# Mutations in a minibinder against a Eubacteriales RNA-binding protein

A binder at this site had to cover exposed nonpolar side chains while accommodating the charged and polar groups around them, on a surface made of loops, strands and helix. The target was an RNA-binding protein from Eubacteriales, possibly a single domain of it, and the starting design was a helical minibinder of 65 residues. All structures and outcomes here were computed, not measured, and real binding may differ.

Target sequence: MSFQRGCVVRSTAGRDKGRLLAVTAVTSNGVEVCDGKERKLLRPKIKNPKHLEPTSLRVTQEELAFDSRLRRALRRLEDETASL

Starting binder sequence: MIDVENLTDEQEAILAEALQTNPELRRAYDRRQESRGKAGSDERSKAKRETKDVMLKVIEAREAQ

Predicted structure:
Amino acid sequence: MSFQRGCVVRSTAGRDKGRLLAVTAVTSNGVEVCDGKERKLLRPKIKNPKHLEPTSLRVTQEELAFDSRLRRALRRLEDETASL
Amino acid sequence: MIDVENLTDEQEAILAEALQTNPELRRAYDRRQESRGKAGSDERSKAKRETKDVMLKVIEAREAQ
């Protein structure tokens, strides 16, 4: 399983369990994620990939440029998946 | 004082436009993205600091007009 910048994942553990997060980078220490809210782009969190479930969802590079855009994009994606 | 980690909507609009028109800001953003894969490195920390400095400079220049 590979993660890359722009992928959207769902957390499976910790305080953010169940939330959608955007991958901002893959590092030797884990997967860097943000949501533009509690995990802002200038203060990302590195998570163990075992605690992340990949999705087919993506965000754009423009959405990854600013916290408010990322937050709105993830909210939209959460709403879209909930309507299924 | 301007807090680049907590941008207002107006400040975000300034930076979004500047990403298209200001090469210094574009380069800082690009360097920061390249540095994200280097967790725990001085390069990653330096790129973050430089990006924050350029963001601040751009906002201050626009608000002074």

In the starting complex, Glu12, Leu15, Ala16 and Leu19 of the binder's first helix gathered around target Phe66. Binder Glu5, Arg32, Lys48 and Lys52 lay against target Leu42, while binder Arg36 and Arg44 formed salt bridges with target Glu32.

## Ala16Phe

In our computational screen, Ala16Phe was predicted to weaken binding greatly relative to the starting design. Ala16, in the binder's first helix, had rested against target Phe66, and the variant could not be placed reliably on the target. Aromatic rings often pair well, but a site suited to a methyl group may have lacked room for one. The mutation was dropped.

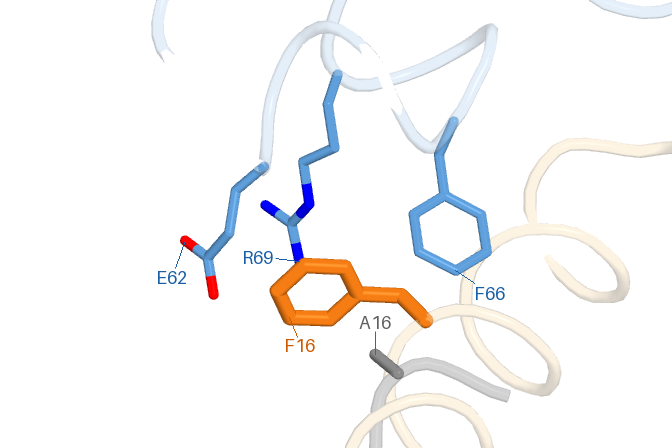
Ala16Phe with target Glu62, Phe66 and Arg69, showing the old side chain in gray, the new one in orange and target residues in blue. Here and below, any dashes link polar atoms that lie close in one sampled model; a bond that most other predictions lack is treated as absent in the text.

## Leu7Ile and Gly37Arg

In silico, the affinity of the Leu7Ile/Gly37Arg variant declined sharply relative to the starting design, which was retained. Both positions lay in binder loops, Leu7 grazing target Phe66 and Gly37 skirting target Ala25, Val26 and Thr27. No dependable binding mode emerged. Branching near the backbone at position 7 or a bulky cation at 37 could have been responsible.

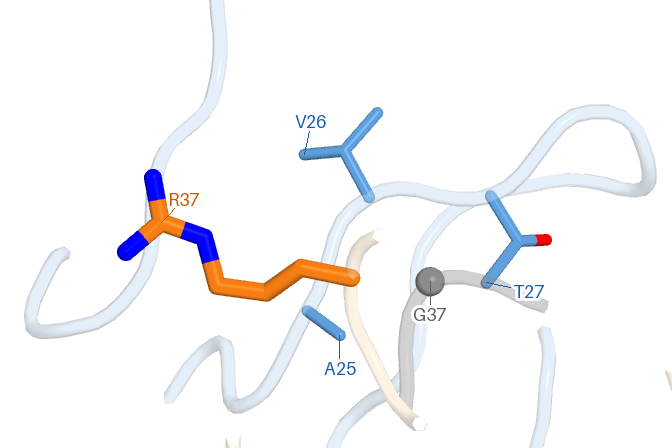
Gly37Arg overlaid on the earlier design's pose, with target Ala25, Val26 and Thr27.

## Glu12Ile and Leu15Tyr

Judged against the best design so far, Glu12Ile with Leu15Tyr conferred greatly diminished predicted binding. Both original residues had contacted target Phe66 from the first helix, and Glu12 had also hydrogen-bonded to target Ser68. The variant's placement was uncertain, but isoleucine could not have supplied that bond, and tyrosine may have crowded the target's ring. Neither was kept.

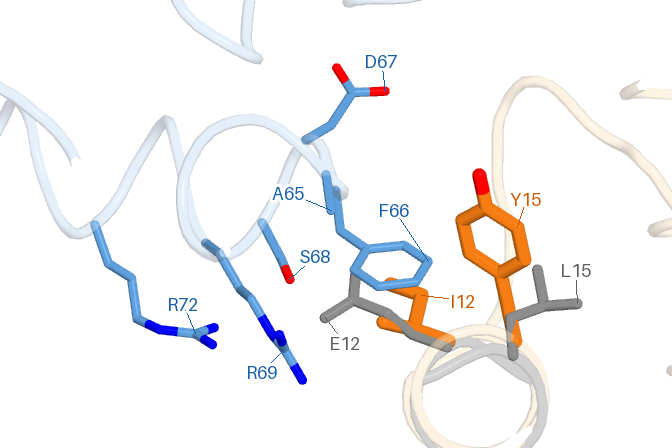
Glu12Ile and Leu15Tyr overlaid on the earlier design's pose, with target residues including Phe66, Ser68 and Arg69.

## Leu7Tyr and Lys52Trp

Within the binder, the Leu7Tyr and Lys52Trp mutations greatly decreased modelled affinity and were discarded. Leu7 had lain at the edge of target Phe66, and Lys52, in the third helix, against target Leu42. Large, rigid aromatics may have fitted poorly where aliphatic chains had been, although without a credible complex neither mutation could be singled out.

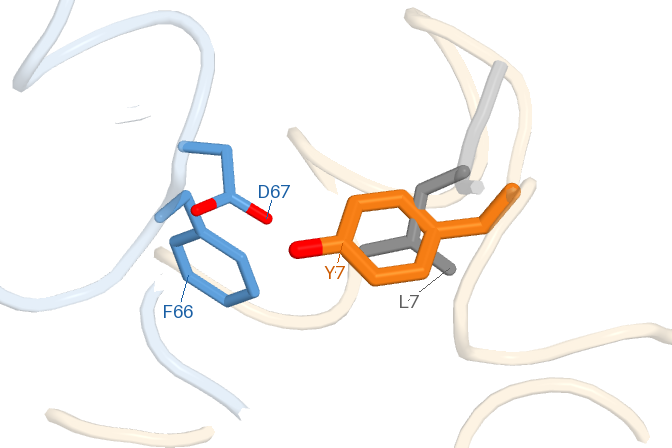
Leu7Tyr with target Phe66 and Asp67.

## Leu7Val

The Leu7Val variant gave a large loss of predicted affinity and was set aside. Leu7 had made only glancing contact with target Phe66, yet the valine variant had no well-defined position on the target. That contact did not explain so large an effect. Leucine's particular shape may have mattered, consistent with the earlier isoleucine and tyrosine variants.

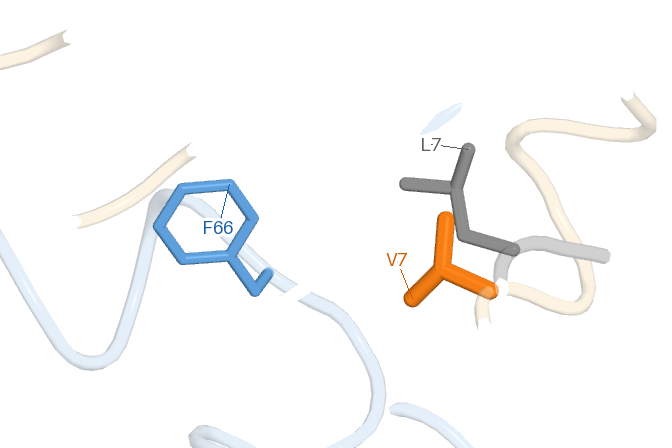
Leu7Val with target Phe66.

## Arg44Lys

By the model's reckoning, the Arg44Lys variant was about as good a binder as the starting design, which remained the best so far. Arg44, in the third helix, had formed a salt bridge with target Glu32. Lysine preserved the positive charge but lost the bridge and merely brushed target Thr27. The ion pair therefore appeared to contribute little, as is common where water competes for charged groups.

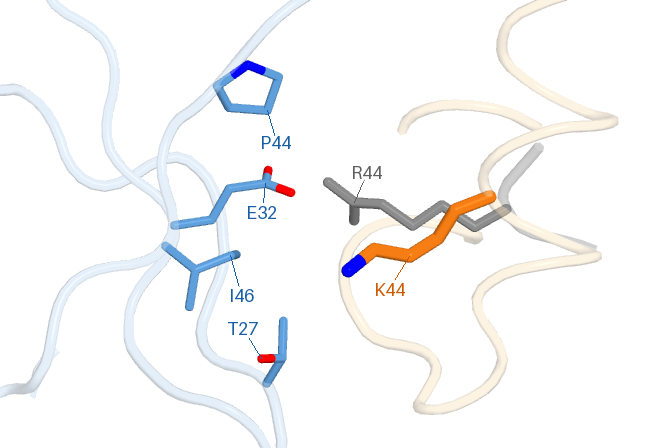
Arg44Lys with target Thr27, Glu32, Pro44 and Ile46.

## Glu12Tyr and Leu15Tyr

In our screen, Glu12Tyr with Leu15Tyr was predicted to weaken binding severely, and the pair was rejected. The original residues had packed against target Phe66, with Glu12 also bonding to target Ser68, whereas the variant yielded no trustworthy arrangement. Tyrosine can form hydrogen bonds, but the added rings may have been too bulky. Leu15Tyr, shared with an earlier variant, might also have accounted for both losses.

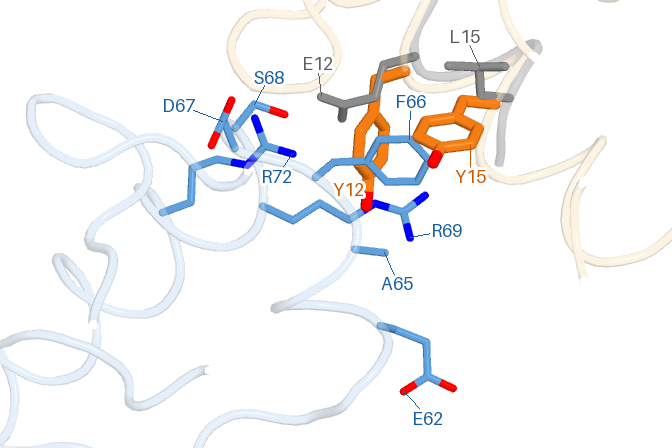
Glu12Tyr and Leu15Tyr overlaid on the earlier design's pose, with target residues including Ala65, Phe66 and Ser68.

## Gly37Ser and Ser41Ala

In silico, the affinity of the Gly37Ser/Ser41Ala variant was roughly on par with the best design so far, and it was not adopted. Ser37 lacked glycine's faint contact with target Ala25 through Thr27, and loop position 41 engaged the target in neither form. Binder Arg36 stopped packing against target Thr24, and the bridge from binder Arg44 to target Glu32 disappeared, again suggesting that it was dispensable.

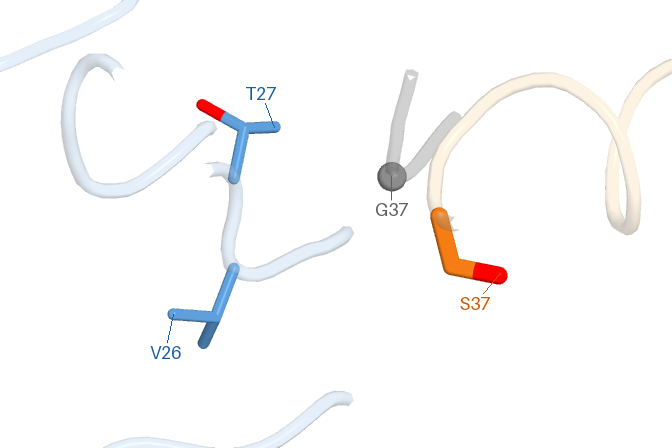
Gly37Ser with target Val26 and Thr27.

## Val4Ile and Glu12Leu

Judged against the starting design, Val4Ile with Glu12Leu conferred much poorer predicted binding, so neither was carried forward. Loop residue Val4 had only grazed target Leu42, while Glu12 had engaged target Phe66 and Ser68. The variant could not be positioned with confidence. Removing the hydrogen-bonding carboxylate was a plausible cause, but an effect of Val4Ile could not be excluded.

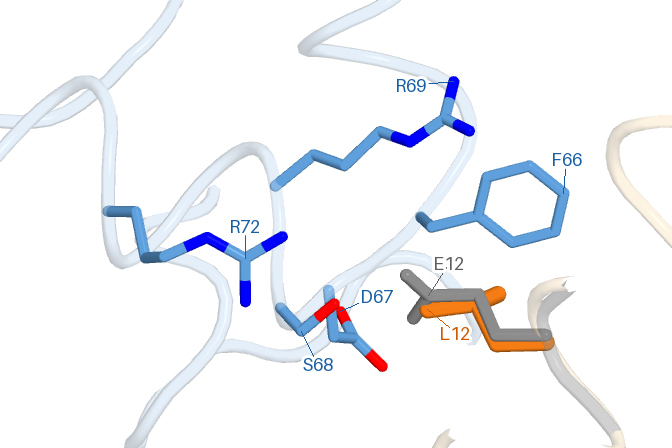
Glu12Leu overlaid on the earlier design's pose, with target residues including Phe66, Ser68 and Arg69.

## Arg32Phe and Gly37Glu

Within the binder, Arg32Phe and Gly37Glu together greatly increased computed affinity, and this variant became the best design so far. Arg32, in the second helix, had packed against target Leu42 and hydrogen-bonded to the backbone of target Leu41. Phenylalanine kept the packing without the bond. Glu37 touched target Ala25 through Ser28 only lightly, and binder Arg36 lost its contact with target Thr24.

A nonpolar ring may have covered the target's leucine better than arginine did. Both mutations also made the binder more negative, which could have suited a site rich in arginine and lysine. Their contributions were not separated.

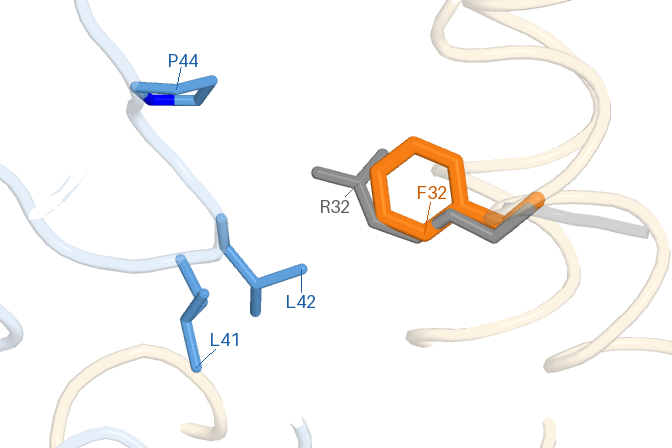
Arg32Phe with target Leu41, Leu42 and Pro44.

## Glu12Ser and Ala16Phe

The Glu12Ser/Ala16Phe variant showed a large loss of predicted affinity and was dropped. Ser12 lost the hydrogen bond to target Ser68 and scarcely reached target Phe66. Phe16 contacted that ring, as alanine had, and also target Arg69. Binder Asp9 gained a salt bridge to target Arg71, but binder Leu7 no longer packed against Phe66. The new contacts may have reflected a displaced helix with a poorer overall fit.

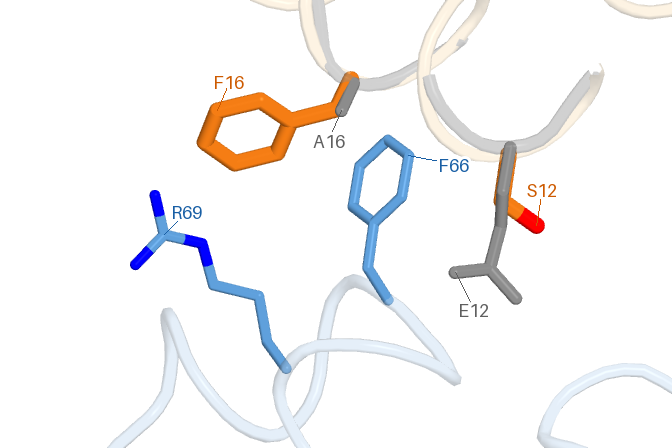
Glu12Ser and Ala16Phe with target Phe66 and Arg69, the old binder overlaid on the new pose.

## Glu5Gln

By the model's reckoning, the Glu5Gln variant was a stronger binder than the best design so far, and replaced it. This loop residue continued to lie against target Leu42 and Arg43, and its backbone gained a hydrogen bond to target Lys40. Removing a negative charge near basic residues might have seemed unfavorable, but a neutral amide costs less to withdraw from water and may have let the loop settle more easily.

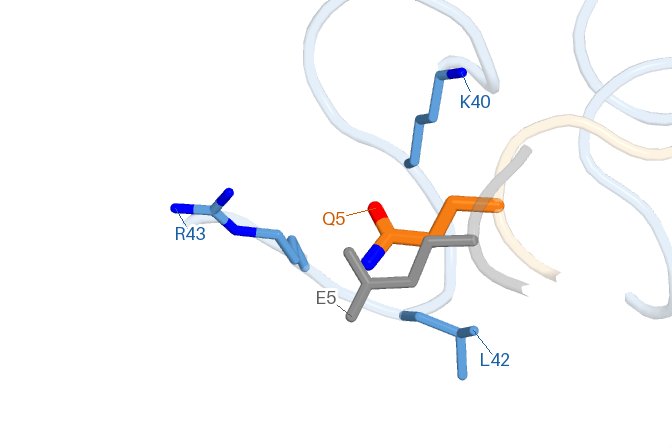
Glu5Gln with target Lys40, Leu42 and Arg43.

## Leu15Val and Arg36Ser

In our screen, Leu15Val with Arg36Ser was predicted to weaken binding, and neither was retained. Loop residue Arg36 had hydrogen-bonded to the backbone of target Leu41 while sitting near the like charge of target Arg5. Serine instead packed against target Arg5 and Ala25, and both it and binder Lys38 formed backbone-to-backbone hydrogen bonds with target Val26.

Val15 still contacted target Phe66, but binder Leu7 lost its packing there, and binder Gln5 lost its interactions with target Lys40 and Leu42. These losses may have outweighed any benefit from the new backbone pairing.

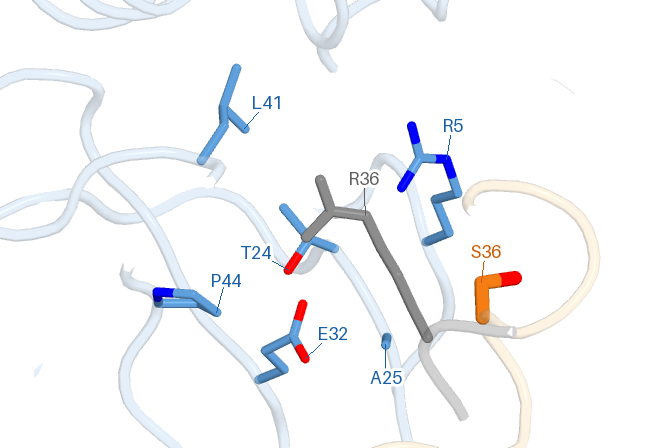
Arg36Ser with target residues including Arg5, Ala25, Glu32 and Leu41.

## Gln33Phe

In silico, the affinity of the Gln33Phe variant declined relative to the best design so far, so glutamine stayed. Gln33, in the second helix, had both packed against and hydrogen-bonded to target Arg5, whereas phenylalanine only packed. Among other shifts, binder Tyr29 gained a bond to the backbone of target Ala65, while binder Arg36 lost its bond to target Leu41. A polar amide appeared to suit this position better than a ring.

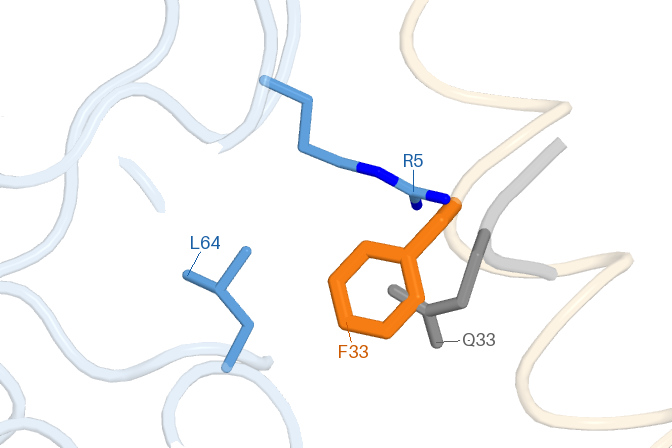
Gln33Phe with target Arg5 and Leu64.

## Arg36Ala and Glu37Thr

Judged against the best design so far, Arg36Ala with Glu37Thr conferred improved predicted binding, and both were carried forward. Alanine gave up arginine's bond to target Leu41 but removed the like charge near target Arg5, nestling against that residue and target Ala25. The backbones of binder Ala36 and Lys38 paired with that of target Val26, while Thr37 remained peripheral.

Binder Tyr29 and Gln33 gained contacts with target Ala65 and Gln61, respectively, although binder Gln5 lost its bond to target Lys40 and binder Glu12 a salt bridge to target Arg69. The same backbone pairing had appeared with Ser36, suggesting that a small residue let the loop approach the target strand, and that Leu15Val had burdened that earlier variant. Neither mutation here was tested alone.

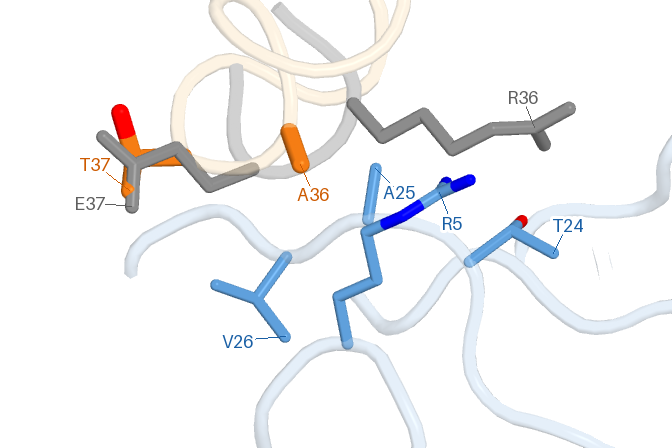
Arg36Ala and Glu37Thr with target Arg5, Thr24, Ala25 and Val26, the old binder overlaid on the new pose.

## Ala16Phe and Ala36Arg

Within the binder, Ala16Phe and Ala36Arg sharply decreased expected affinity and were rejected. Phe16 extended beyond alanine's contact with target Phe66 to target Glu62 and Arg69. Arg36 formed a salt bridge with target Glu32 and bonded to target Leu41, but again approached target Arg5, and the backbone pairing with target Val26 vanished. Ala16Phe had been damaging alone, so arginine's share of the loss was uncertain.

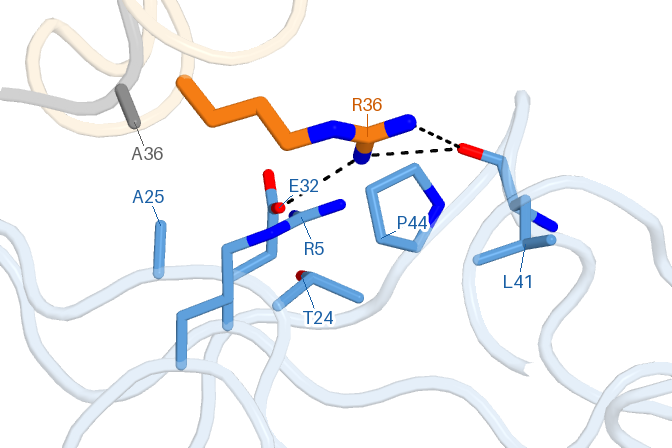
Ala36Arg with target residues including Arg5, Glu32 and Leu41, the old binder overlaid on the new pose.

## Ala16Phe and Ser41Pro

The Ala16Phe/Ser41Pro variant gave a large loss of predicted affinity and was not kept. Ala16 had lain against target Phe66, Ser41 had made no persistent target contact, and no reliable complex was obtained after mutation. Proline may have constrained the loop, but excess bulk at position 16 was the simpler explanation, since every variant carrying it had fared much worse.

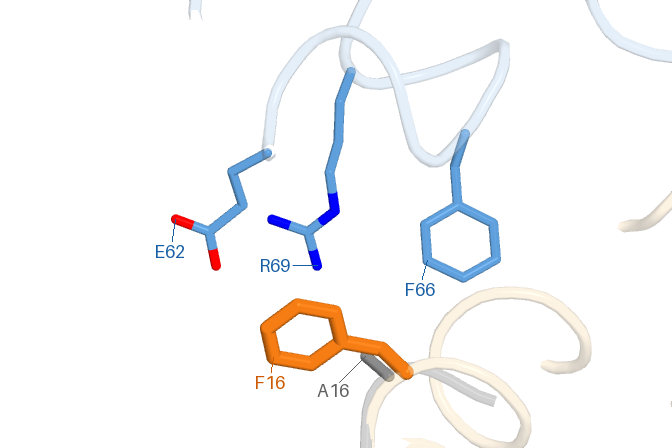
Ala16Phe with target Glu62, Phe66 and Arg69.

## Glu5Gln, Arg32Phe, Arg36Ala and Gly37Thr combined

The best design overall differed from the start by these four mutations. It was predicted to bind far more strongly, and its interface was modelled with confidence.

Final binder sequence: MIDVQNLTDEQEAILAEALQTNPELRRAYDRFQESATKAGSDERSKAKRETKDVMLKVIEAREAQ

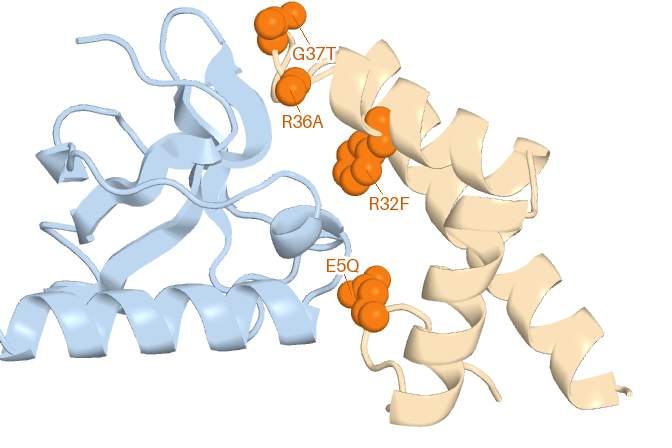
The whole final complex, with the target in pale blue, the binder in pale orange and side chains that differ from the start as orange spheres.

The predictions favored a close fit around target Phe66, provided by binder Leu7, Glu12, Leu15, Ala16 and Leu19. Leucine was preferred at 7 and a small side chain at 16. Paired mutations also pointed, less directly, to leucine at 15 and a glutamate at 12 able to reach target Ser68. Around target Leu42, the preferred design placed a nonpolar ring at 32 and a neutral amide at 5, alongside binder Lys48, Lys52 and Met55.

Near target Arg5, the predictions favored a hydrogen-bonding amide at 33 and, by inference, a small uncharged residue at 36 that permitted backbone pairing with target Val26. Salt bridges to target Glu32 seemed to matter little. The features to avoid were aromatic bulk around target Phe66, β-branched replacements for the leucines there and, probably, a positive charge at 36 beside target Arg5.